# Substitutions in a minibinder against a DUF7691 protein

The target is a DUF7691 domain-containing protein from Micromonosporaceae.

Target sequence: MGYGVMAYAVDIDKLVALCGSGDDRTRRAVSGRFRDRIQRLNDDLGWSNERGEPSVFTAINHLVLGEQPTLDGAMYGYAFKFLVEFSGRFLDNRPFYPCRSHYLSDTIDPELAALGAGIRMSGLIFGGAPVAFPSPDDFPAIGHWTAAQVAADAERLREASTIELKTISGWLDEAAATGRGVVGFYH

Starting binder sequence: MFFLERHFEESAQDALDWGQKEYSEGLEPEDRKMVLATIVDTVEDYKWRMGSSSPLYAQFVALRALLEQ

Predicted complex (target, then binder):
């Protein structure tokens, strides 16, 4: 399995509001719905929840309940991804999975610029999460497009001719239809 | 199976397993509303993406019916 982009249409304002909200009901729902995947991720990355040690479950608690962010940035990055998956809609990533990150910056981003778009795929994976937490040293890389950026560029991509740009155009149309932004992960 | 379909199927399976477990353990009214909302959204998206003959669809329909009682 190679590296690639996973992108989600999500209401970024609601996502930001959830972080630090103290909404324990939503915290329990996220951890419960994704329990098996969180456990597999913790096991794969060596973050055992055995003996009460911190894990991605702990990072989800920190993000939602507004607790001090004392853990590894990768724990927060993956915890944030589960919050995004809970509240957002996964977008068709076929042209971008697998792909190398330089393909996005060296090929796709210039094509976006040629259409007059302000969004960049490099910004979608490296531009930073819309919520503050310690940055992962490596993976997942995280970025986002605001709802305003999505809305502004949806029309500009109407003339897209490649499968990659047509796919992005579809993302913008889907997100813009409900006033959403896009959050992206590279891992 | 391609990554997109595999990822979506795993996500649908997680939602189904979670909803079944929560239902069997008894739910407070607000928790029932949240679980039902998740299952309704997931079964409609699953039907649209995978079709009503796909493996999990009947189980989602059954669980939704239980949650709506």
């Amino acid at each position: 399995m190679g590296y690639g982009v996973m992108a989600y249409a999500v209401d970024i304002d609601k996502l930001v509001a959830l972080c630090g909200s103290g909404d324990d009901r939503t915290r329990r729902a996220v951890s419960g719905r994704f329990r098996d995947r969180i456990q597999r991720l913790n096991d794969d990355l060596g973050w055992s929840n055995e003996r009460g040690e911190p894990s991605v479950f702990t990072a989800i608690n920190h993000l939602v309940l507004g607790e001090q962010p004392t853990l590894d940035g990768a724990m927060y990055g993956y915890a944030f991804k589960f919050l995004v998956e809970f509240s957002g809609r996964f977008l068709d990533n076929r042209p971008f999975y697998p792909c190398r990150s330089h393909y996005l910056s060296d090929t796709i981003d210039p094509e976006l610029a040629a259409l007059g778009a302000g969004i960049r795929m490099s910004g979608l994976i490296f531009g930073g999460a819309p919520v503050a937490f310690p940055s992962p040293d490596d993976f997942p890389a995280i970025g986002h497009w605001t709802a305003a950026q999505v809305a502004a560029d949806a029309e500009r991509l109407r003339e897209a001719s490649t499968i990659e740009l047509k796919t992005i155009s579809g993302w913008l149309d889907e997100a813009a239809a409900t006033g959403r932004g896009v959050v992206g992960f590279y891992h | 199976m391609f990554f997109l379909e595999r990822h979506f199927e795993e996500s649908a399976q997680d939602a189904l397993d979670w909803g079944q477990k929560e239902y069997s353990e008894g739910l407070e009214p607000e928790d029932r509303k949240m679980v039902l909302a998740t299952i309704v959204d997931t079964v409609e998206d699953y039907k649209w993406r995978m079709g009503s003959s796909s493996p999990l669809y009947a189980q989602f329909v059954a669980l939704r019916a239980l949650l709506e009682q």

All structures and changes in binding described here are computed, not measured.

Step 1. What does M34A do in the binder's second helix? Result: predicted affinity is far lower, so the start remains the running best. Met34 lies against the target's Arg25, Thr26, Ala29 and Phe86, whereas the alanine variant cannot be placed reliably on the target. A lone methyl group is probably too small to cover the nonpolar surface these residues offer.

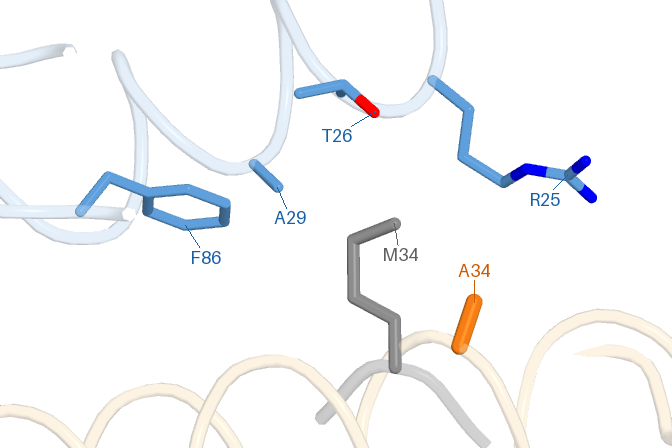
M34A beside target Arg25, Thr26, Ala29 and Phe86, with the old side chain gray, the new one orange and target residues blue. Each close-up shows one of several predicted models, with close polar atoms joined by dashes; the text follows the consensus of the predictions, so the two can differ.

Step 2. How does W18Q, in the first helix, fare? Result: it is strongly disfavored by the calculation and is dropped. The binder's Trp18 rests on Ala29, Gly32 and Arg33 of a target helix, and with glutamine no dependable complex emerges. Alanine and glycine leave a helix surface open to a broad ring, and a flexible, polar amide is likely a poor replacement.

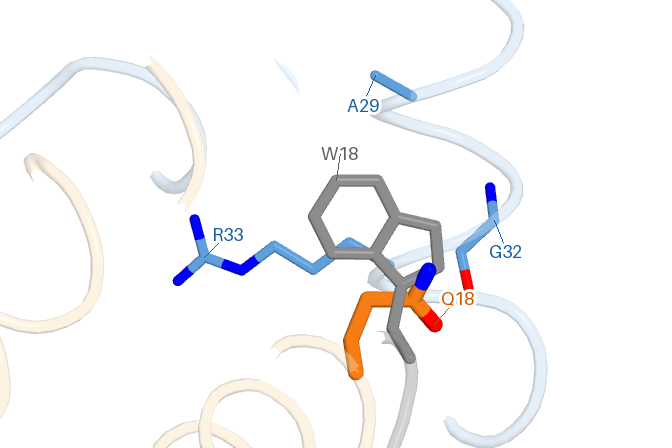
W18Q with target Ala29, Gly32 and Arg33.

Step 3. What if F3Y adds a hydroxyl near the binder's N-terminus? Result: predicted affinity is about the same, and Phe3 stays. Both rings contact the target's Met6 and Tyr97, though tyrosine loses the contact with target Met1. Elsewhere, binder Asp14 is no longer close to the like-charged target Asp36. The site seems to accept either aromatic ring.

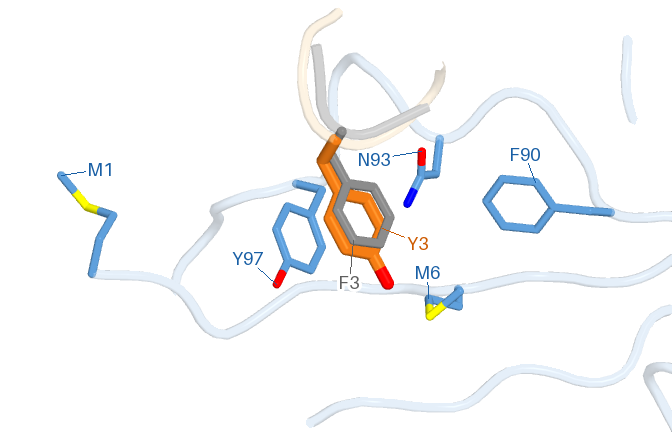
F3Y among target Met1, Met6, Phe90, Asn93 and Tyr97.

Step 4. What happens when D31G+R49D alters two charges on the second helix? Result: the variant is predicted to bind far worse and is set aside. Binder Asp31 had formed salt bridges with target Arg25 and Arg28. Binder Arg49, though near the positive target Arg89, had hydrogen-bonded to the backbone of target Phe90. The variant's position is uncertain. Losing those bonds could be responsible, as could glycine's tendency to loosen a helix, but the effects cannot be separated.

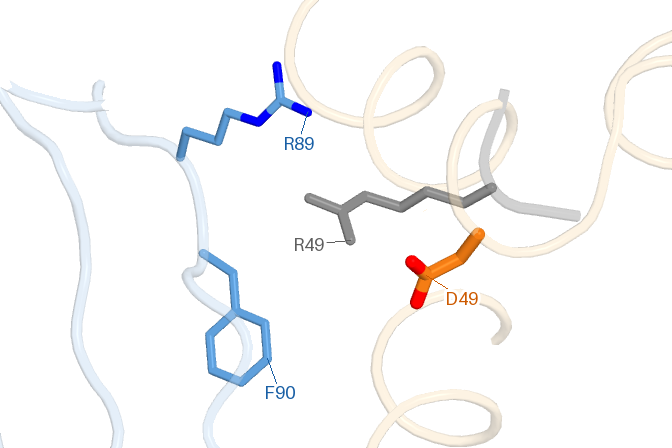
R49D with target Arg89 and Phe90.

Step 5. How does the same helix respond to M34R+D45Q? Result: the modelled interface deteriorates sharply, and neither substitution is kept. No clear binding arrangement is found. The pair puts a charge where binder Met34 met target Ala29 and Phe86, and removes the charge that paired binder Asp45 with target Arg89. Step 1 makes position 34 a plausible cause, although either substitution may contribute.

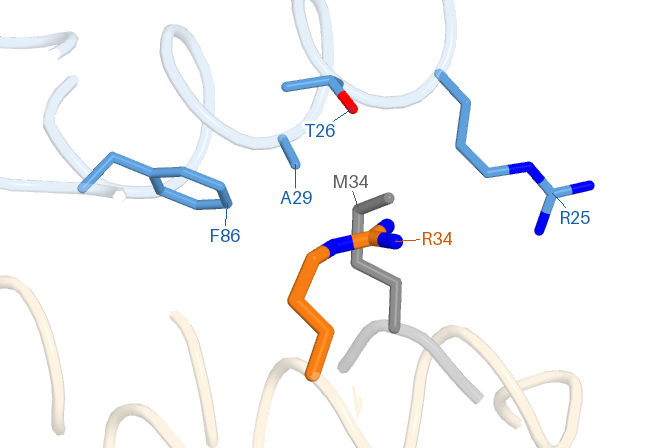
M34R beside target Arg25, Thr26, Ala29 and Phe86.

Step 6. What does the smaller ring of W18F do? Result: predicted affinity is lower, so Trp18 stays. The loss is milder than with glutamine, but the binder again lacks a reliable placement. Aromatic character may preserve part of what tryptophan provides, while the larger double ring presumably covers the target's Ala29, Gly32 and Arg33 more fully.

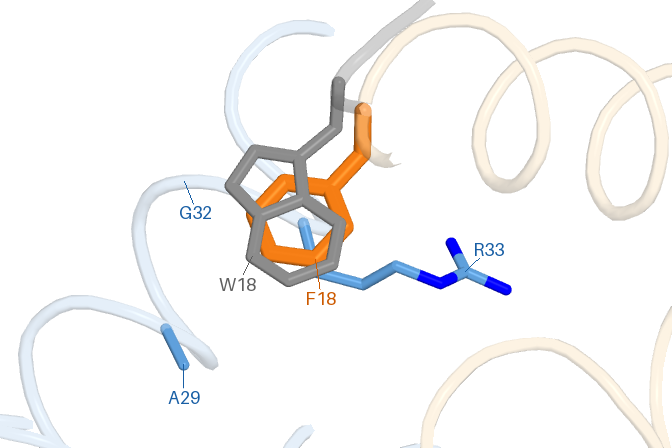
W18F with target Ala29, Gly32 and Arg33.

Step 7. What comes of L4N+H7N, two asparagines in the first helix? Result: the pair is disfavored by the calculation and is not carried forward. In the running best, Leu4 touches target Phe90, Asp92 and Arg94, while His7 touches target Met6 and Phe90. The new complex is too uncertain to read contacts from. Short polar side chains probably pack less well around that phenylalanine, though each one's share is unknown.

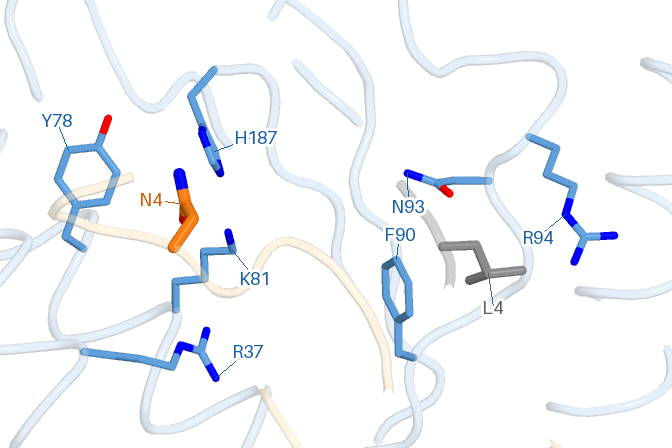
L4N, with the variant laid onto the earlier design's pose, among target residues including Phe90, Asn93 and Arg94.

Step 8. And H7E+D45Y, with one substitution in each of the first two helices? Result: predicted affinity is much lower, leaving the running best unchanged. The calculation settles on no trustworthy arrangement. Glutamate brings a charge to where binder His7 met the nonpolar target Met6 and Phe90, and tyrosine cannot reproduce the salt bridge from binder Asp45 to target Arg89. Either could account for the loss.

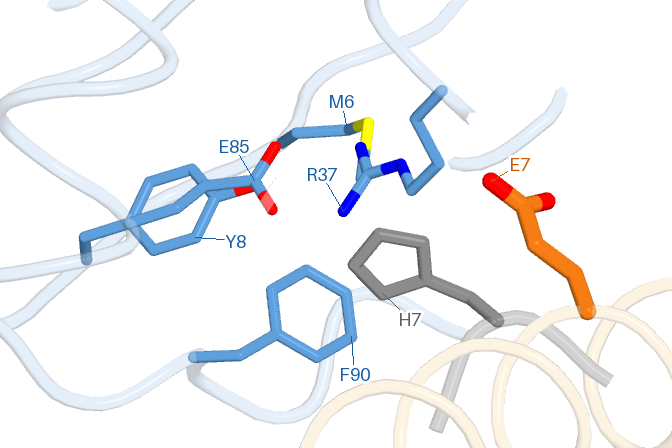
H7E among target Met6, Tyr8, Arg37, Glu85 and Phe90.

Step 9. What is the effect of L4F in the first helix? Result: the variant is predicted to bind better and becomes the running best. Phe4 keeps leucine's contacts with target Phe90, Asp92 and Arg94 and adds Leu91, suggesting that the ring covers more of this loop. Farther away, binder Arg49 gains a salt bridge with target Glu174 and is no longer close in charge contact with target Arg89, which may also help.

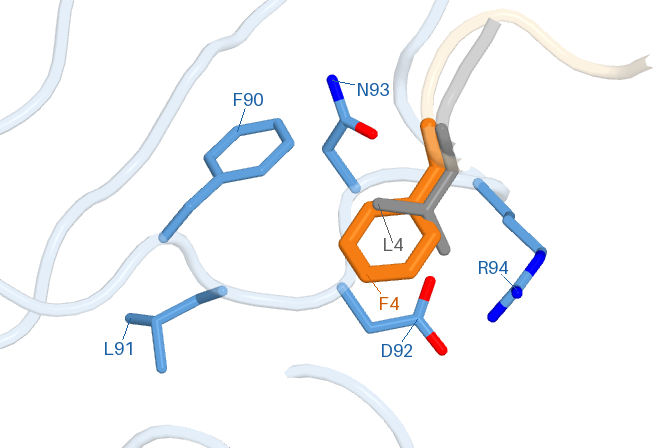
L4F beside target Phe90, Leu91, Asp92, Asn93 and Arg94.

Step 10. How does M34D, an acid near the target's Arg25, perform? Result: it is heavily disfavored by the calculation, and Met34 stays. Aspartate does form a salt bridge with that arginine, but gives up methionine's packing against target Arg25, Thr26 and Phe86. One charge pair apparently cannot repay the lost nonpolar contact.

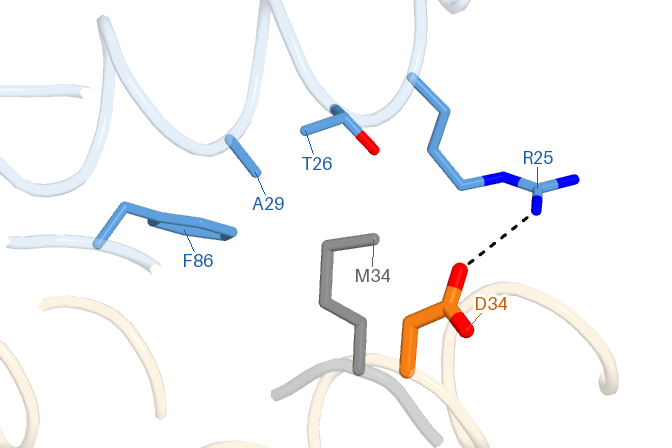
M34D with target Arg25, Thr26, Ala29 and Phe86.

Step 11. What if D14E lengthens an acid in the first helix by one carbon? Result: the modelled interface improves, and Glu14 joins the running best. Both acids form a salt bridge with target Arg37, but the packing shifts from that arginine to target Phe34. The extra reach may let glutamate touch the ring while keeping its charge paired.

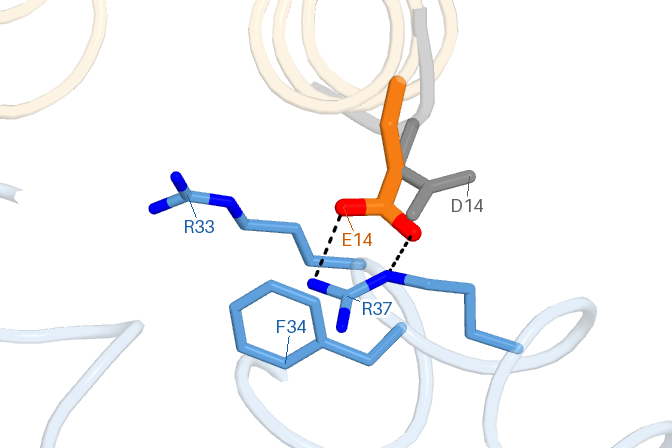
D14E beside target Arg33, Phe34 and Arg37.

Step 12. What follows when D31Y+D45Q removes two acids from the second helix? Result: predicted affinity hardly moves, and the pair is not adopted. Binder Tyr31 trades a salt bridge with target Arg25 for wider packing across Arg25, Arg28 and Ala29. Binder Gln45 still touches target Arg89, without placing a like charge near target Glu174. Meanwhile, binder Glu22 and Glu28 pair with target Arg28 and Arg25, respectively, perhaps compensating for the missing bridge.

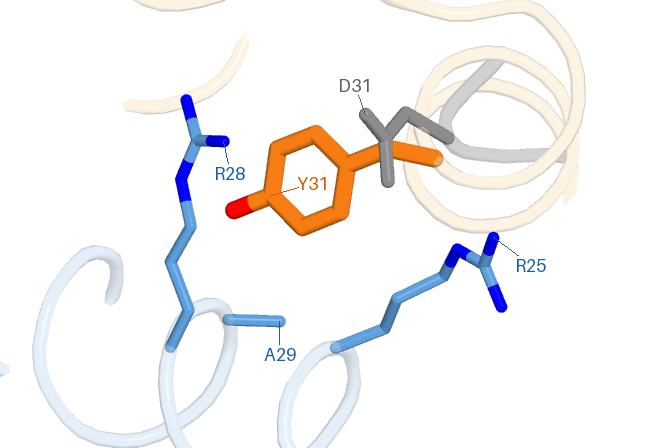
D31Y with target Arg25, Arg28 and Ala29.

Step 13. How does E5Y+F8I affect the first helix? Result: predicted affinity is higher, and both substitutions enter the running best. Binder Glu5 had a salt bridge with target Arg94, whereas Tyr5 both hydrogen-bonds to that arginine and lies against it. Binder Ile8 grazes target Phe90, where Phe8 had no consistent contact. Either could help, and the second helix's contacts change too: Thr38 gains target Arg33, for example, while Asp41 loses its bridge with target Arg89.

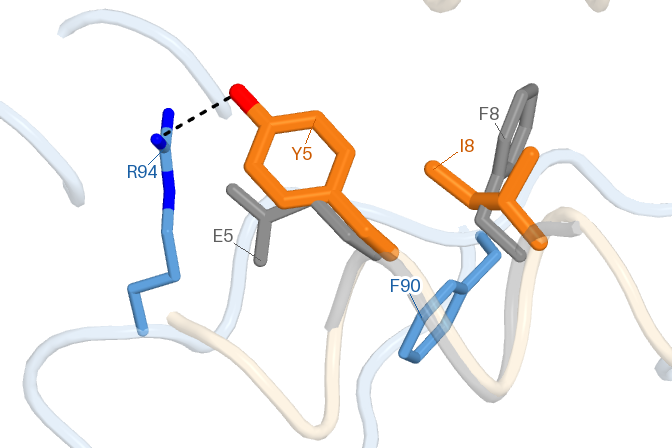
E5Y+F8I beside target Phe90 and Arg94.

Step 14. What does F2S do in the loop before the first helix? Result: the calculation shows no real preference, so Phe2 stays. Serine touches target Arg94, while phenylalanine had no lasting contact in the running best. The added contact seems to count for little, perhaps because binder Phe4 and Tyr5 already engage that arginine.

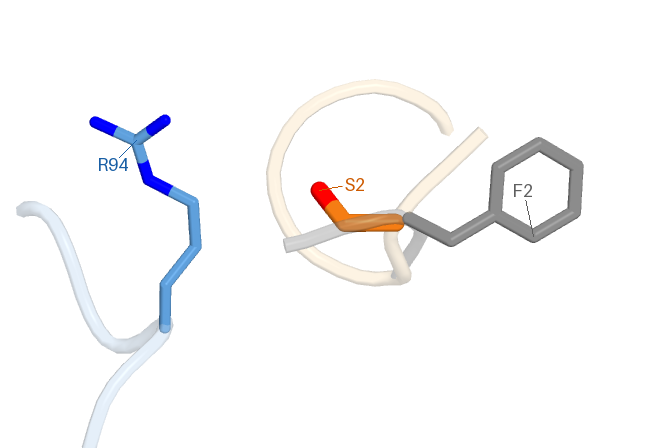
F2S with target Arg94.

Step 15. What happens if E14D now restores the shorter acid? Result: the variant is predicted to bind about equally well, and Glu14 is retained. The salt bridge with target Arg37 survives, and binder Glu10 takes over the packing against it. Binder His7 gains a hydrogen bond to target Tyr8, while binder Met34 and Arg49 lose some contacts. Glu14 had already lost target Phe34 in step 13, so its advantage may depend on the surrounding design.

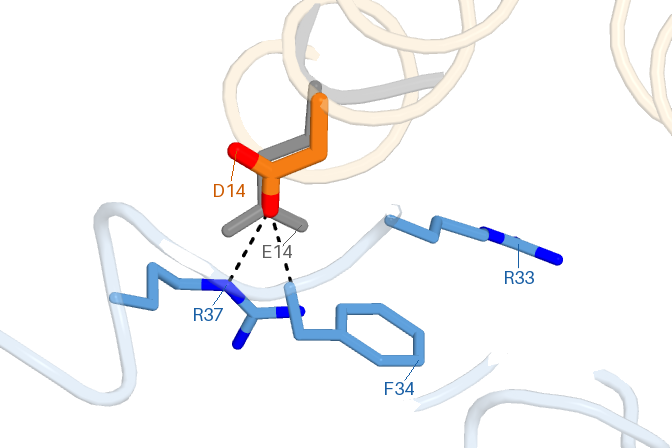
E14D beside target Arg33, Phe34 and Arg37.

Step 16. How does the second helix take the larger side chain of T38W? Result: the modelled interface deteriorates, and Thr38 remains. Threonine touches target Arg33, whereas tryptophan reaches target Ala29 and Phe86, which binder Met34 already contacts. Binder Glu30, Asp31 and Met34 lose their respective contacts with target Arg25, Arg28 and Thr26. The bulky ring may be crowding an occupied patch.

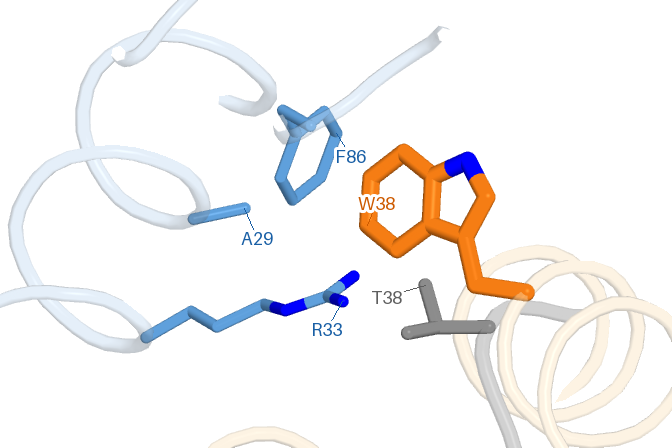
T38W with target Ala29, Arg33 and Phe86.

Step 17. What about M34I+R49K, both in the second helix? Result: the pair is favored by the calculation and gives a new running best. Ile34 keeps methionine's contacts with target Arg25 and Phe86, but not Thr26 or Ala29. Lys49 retains the hydrogen bond to the backbone of target Phe90 and the salt bridge with target Glu174, without sitting against target Arg89. That arginine now pairs with binder Asp41 and Glu44 instead of Asp45. Better charge matching is a plausible reason, but neither substitution is tested alone.

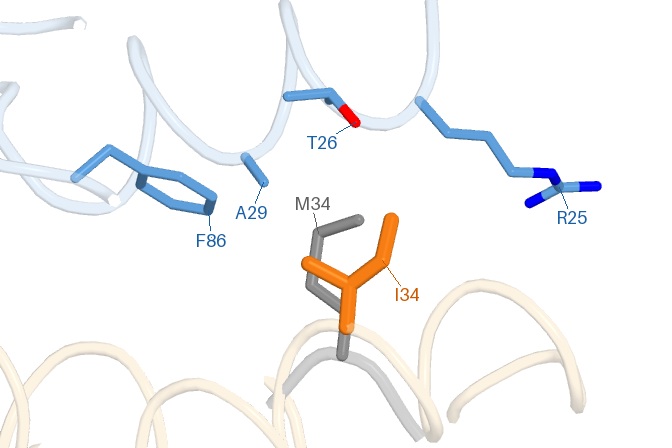
M34I beside target Arg25, Thr26, Ala29 and Phe86.

Step 18. What does F4R+W18S do at two distant points on the first helix? Result: the variant is predicted to bind far worse and is discarded. Binder Phe4 had contacted target Phe90, Leu91, Asp92 and Arg94, and binder Trp18 had covered target Ala29, Gly32 and Arg33. Neither replacement holds a steady contact, and the binder sits differently on the target. This fits the idea that the rings anchor the helix, although their effects are combined here.

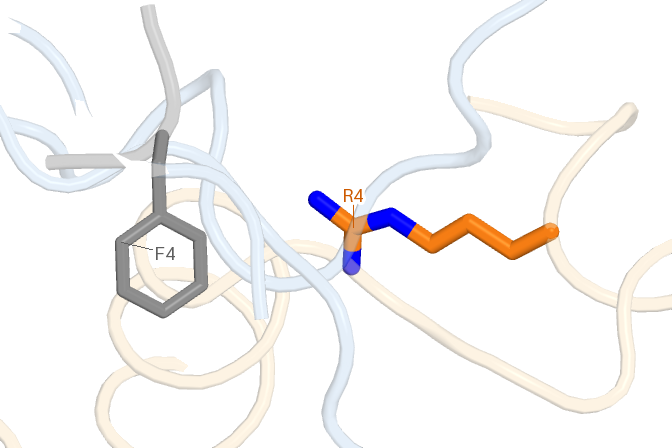
F4R, with the old binder laid onto the new pose and no target residue close enough to be drawn.

The best design overall comes from step 17 and carries L4F+E5Y+F8I+D14E+M34I+R49K. It is predicted to bind far better than the start, and its interface is modelled with confidence.

Final binder sequence: MFFFYRHIEESAQEALDWGQKEYSEGLEPEDRKIVLATIVDTVEDYKWKMGSSSPLYAQFVALRALLEQ

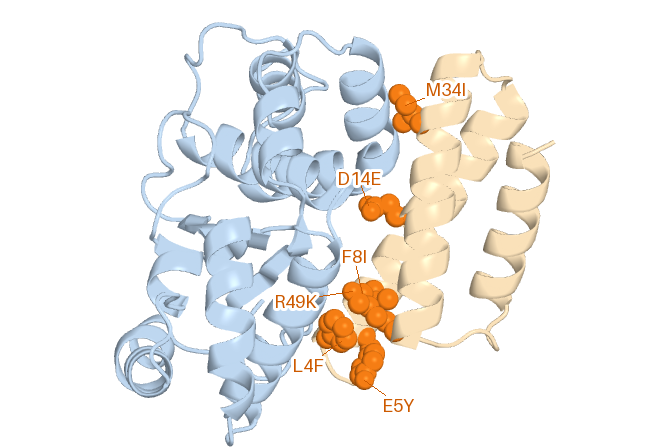
The whole final complex, with the target pale blue, the binder pale orange and side chains that differ from the start as orange spheres.

The predictions favor a binder whose first helix presents aromatic rings to two parts of this target. Position 18 prefers tryptophan over phenylalanine or glutamine against target Ala29, Gly32 and Arg33. Position 4 prefers phenylalanine over leucine on the target loop from Phe90 to Arg94. Nearby, binder position 3 accepts phenylalanine or tyrosine, and Tyr5 and Ile8 are favored as a pair. Binder His7 contacts target Met6 and Phe90, though its contribution is never isolated.

On the second helix, the calculations favor a sizeable nonpolar residue at position 34, methionine or isoleucine, against target Arg25 and Phe86. Around these packing sites, binder acids meet target arginines: Glu14 with Arg37, Asp31 with Arg25 and Arg28, and Asp41 and Glu44 with Arg89. Binder Lys49 supplies a positive charge for target Glu174 and a hydrogen bond to the backbone of target Phe90. The acids allow some latitude, since Asp31 and Asp45 can be replaced together by tyrosine and glutamine with little predicted change.

The predictions argue against shrinking binder Trp18, putting a tiny or charged residue at position 34, or adding tryptophan's bulk at position 38. Combinations that make position 4 polar or position 49 acidic also fare poorly. On this arginine-rich surface, the favored designs pair charges while keeping their nonpolar packing intact.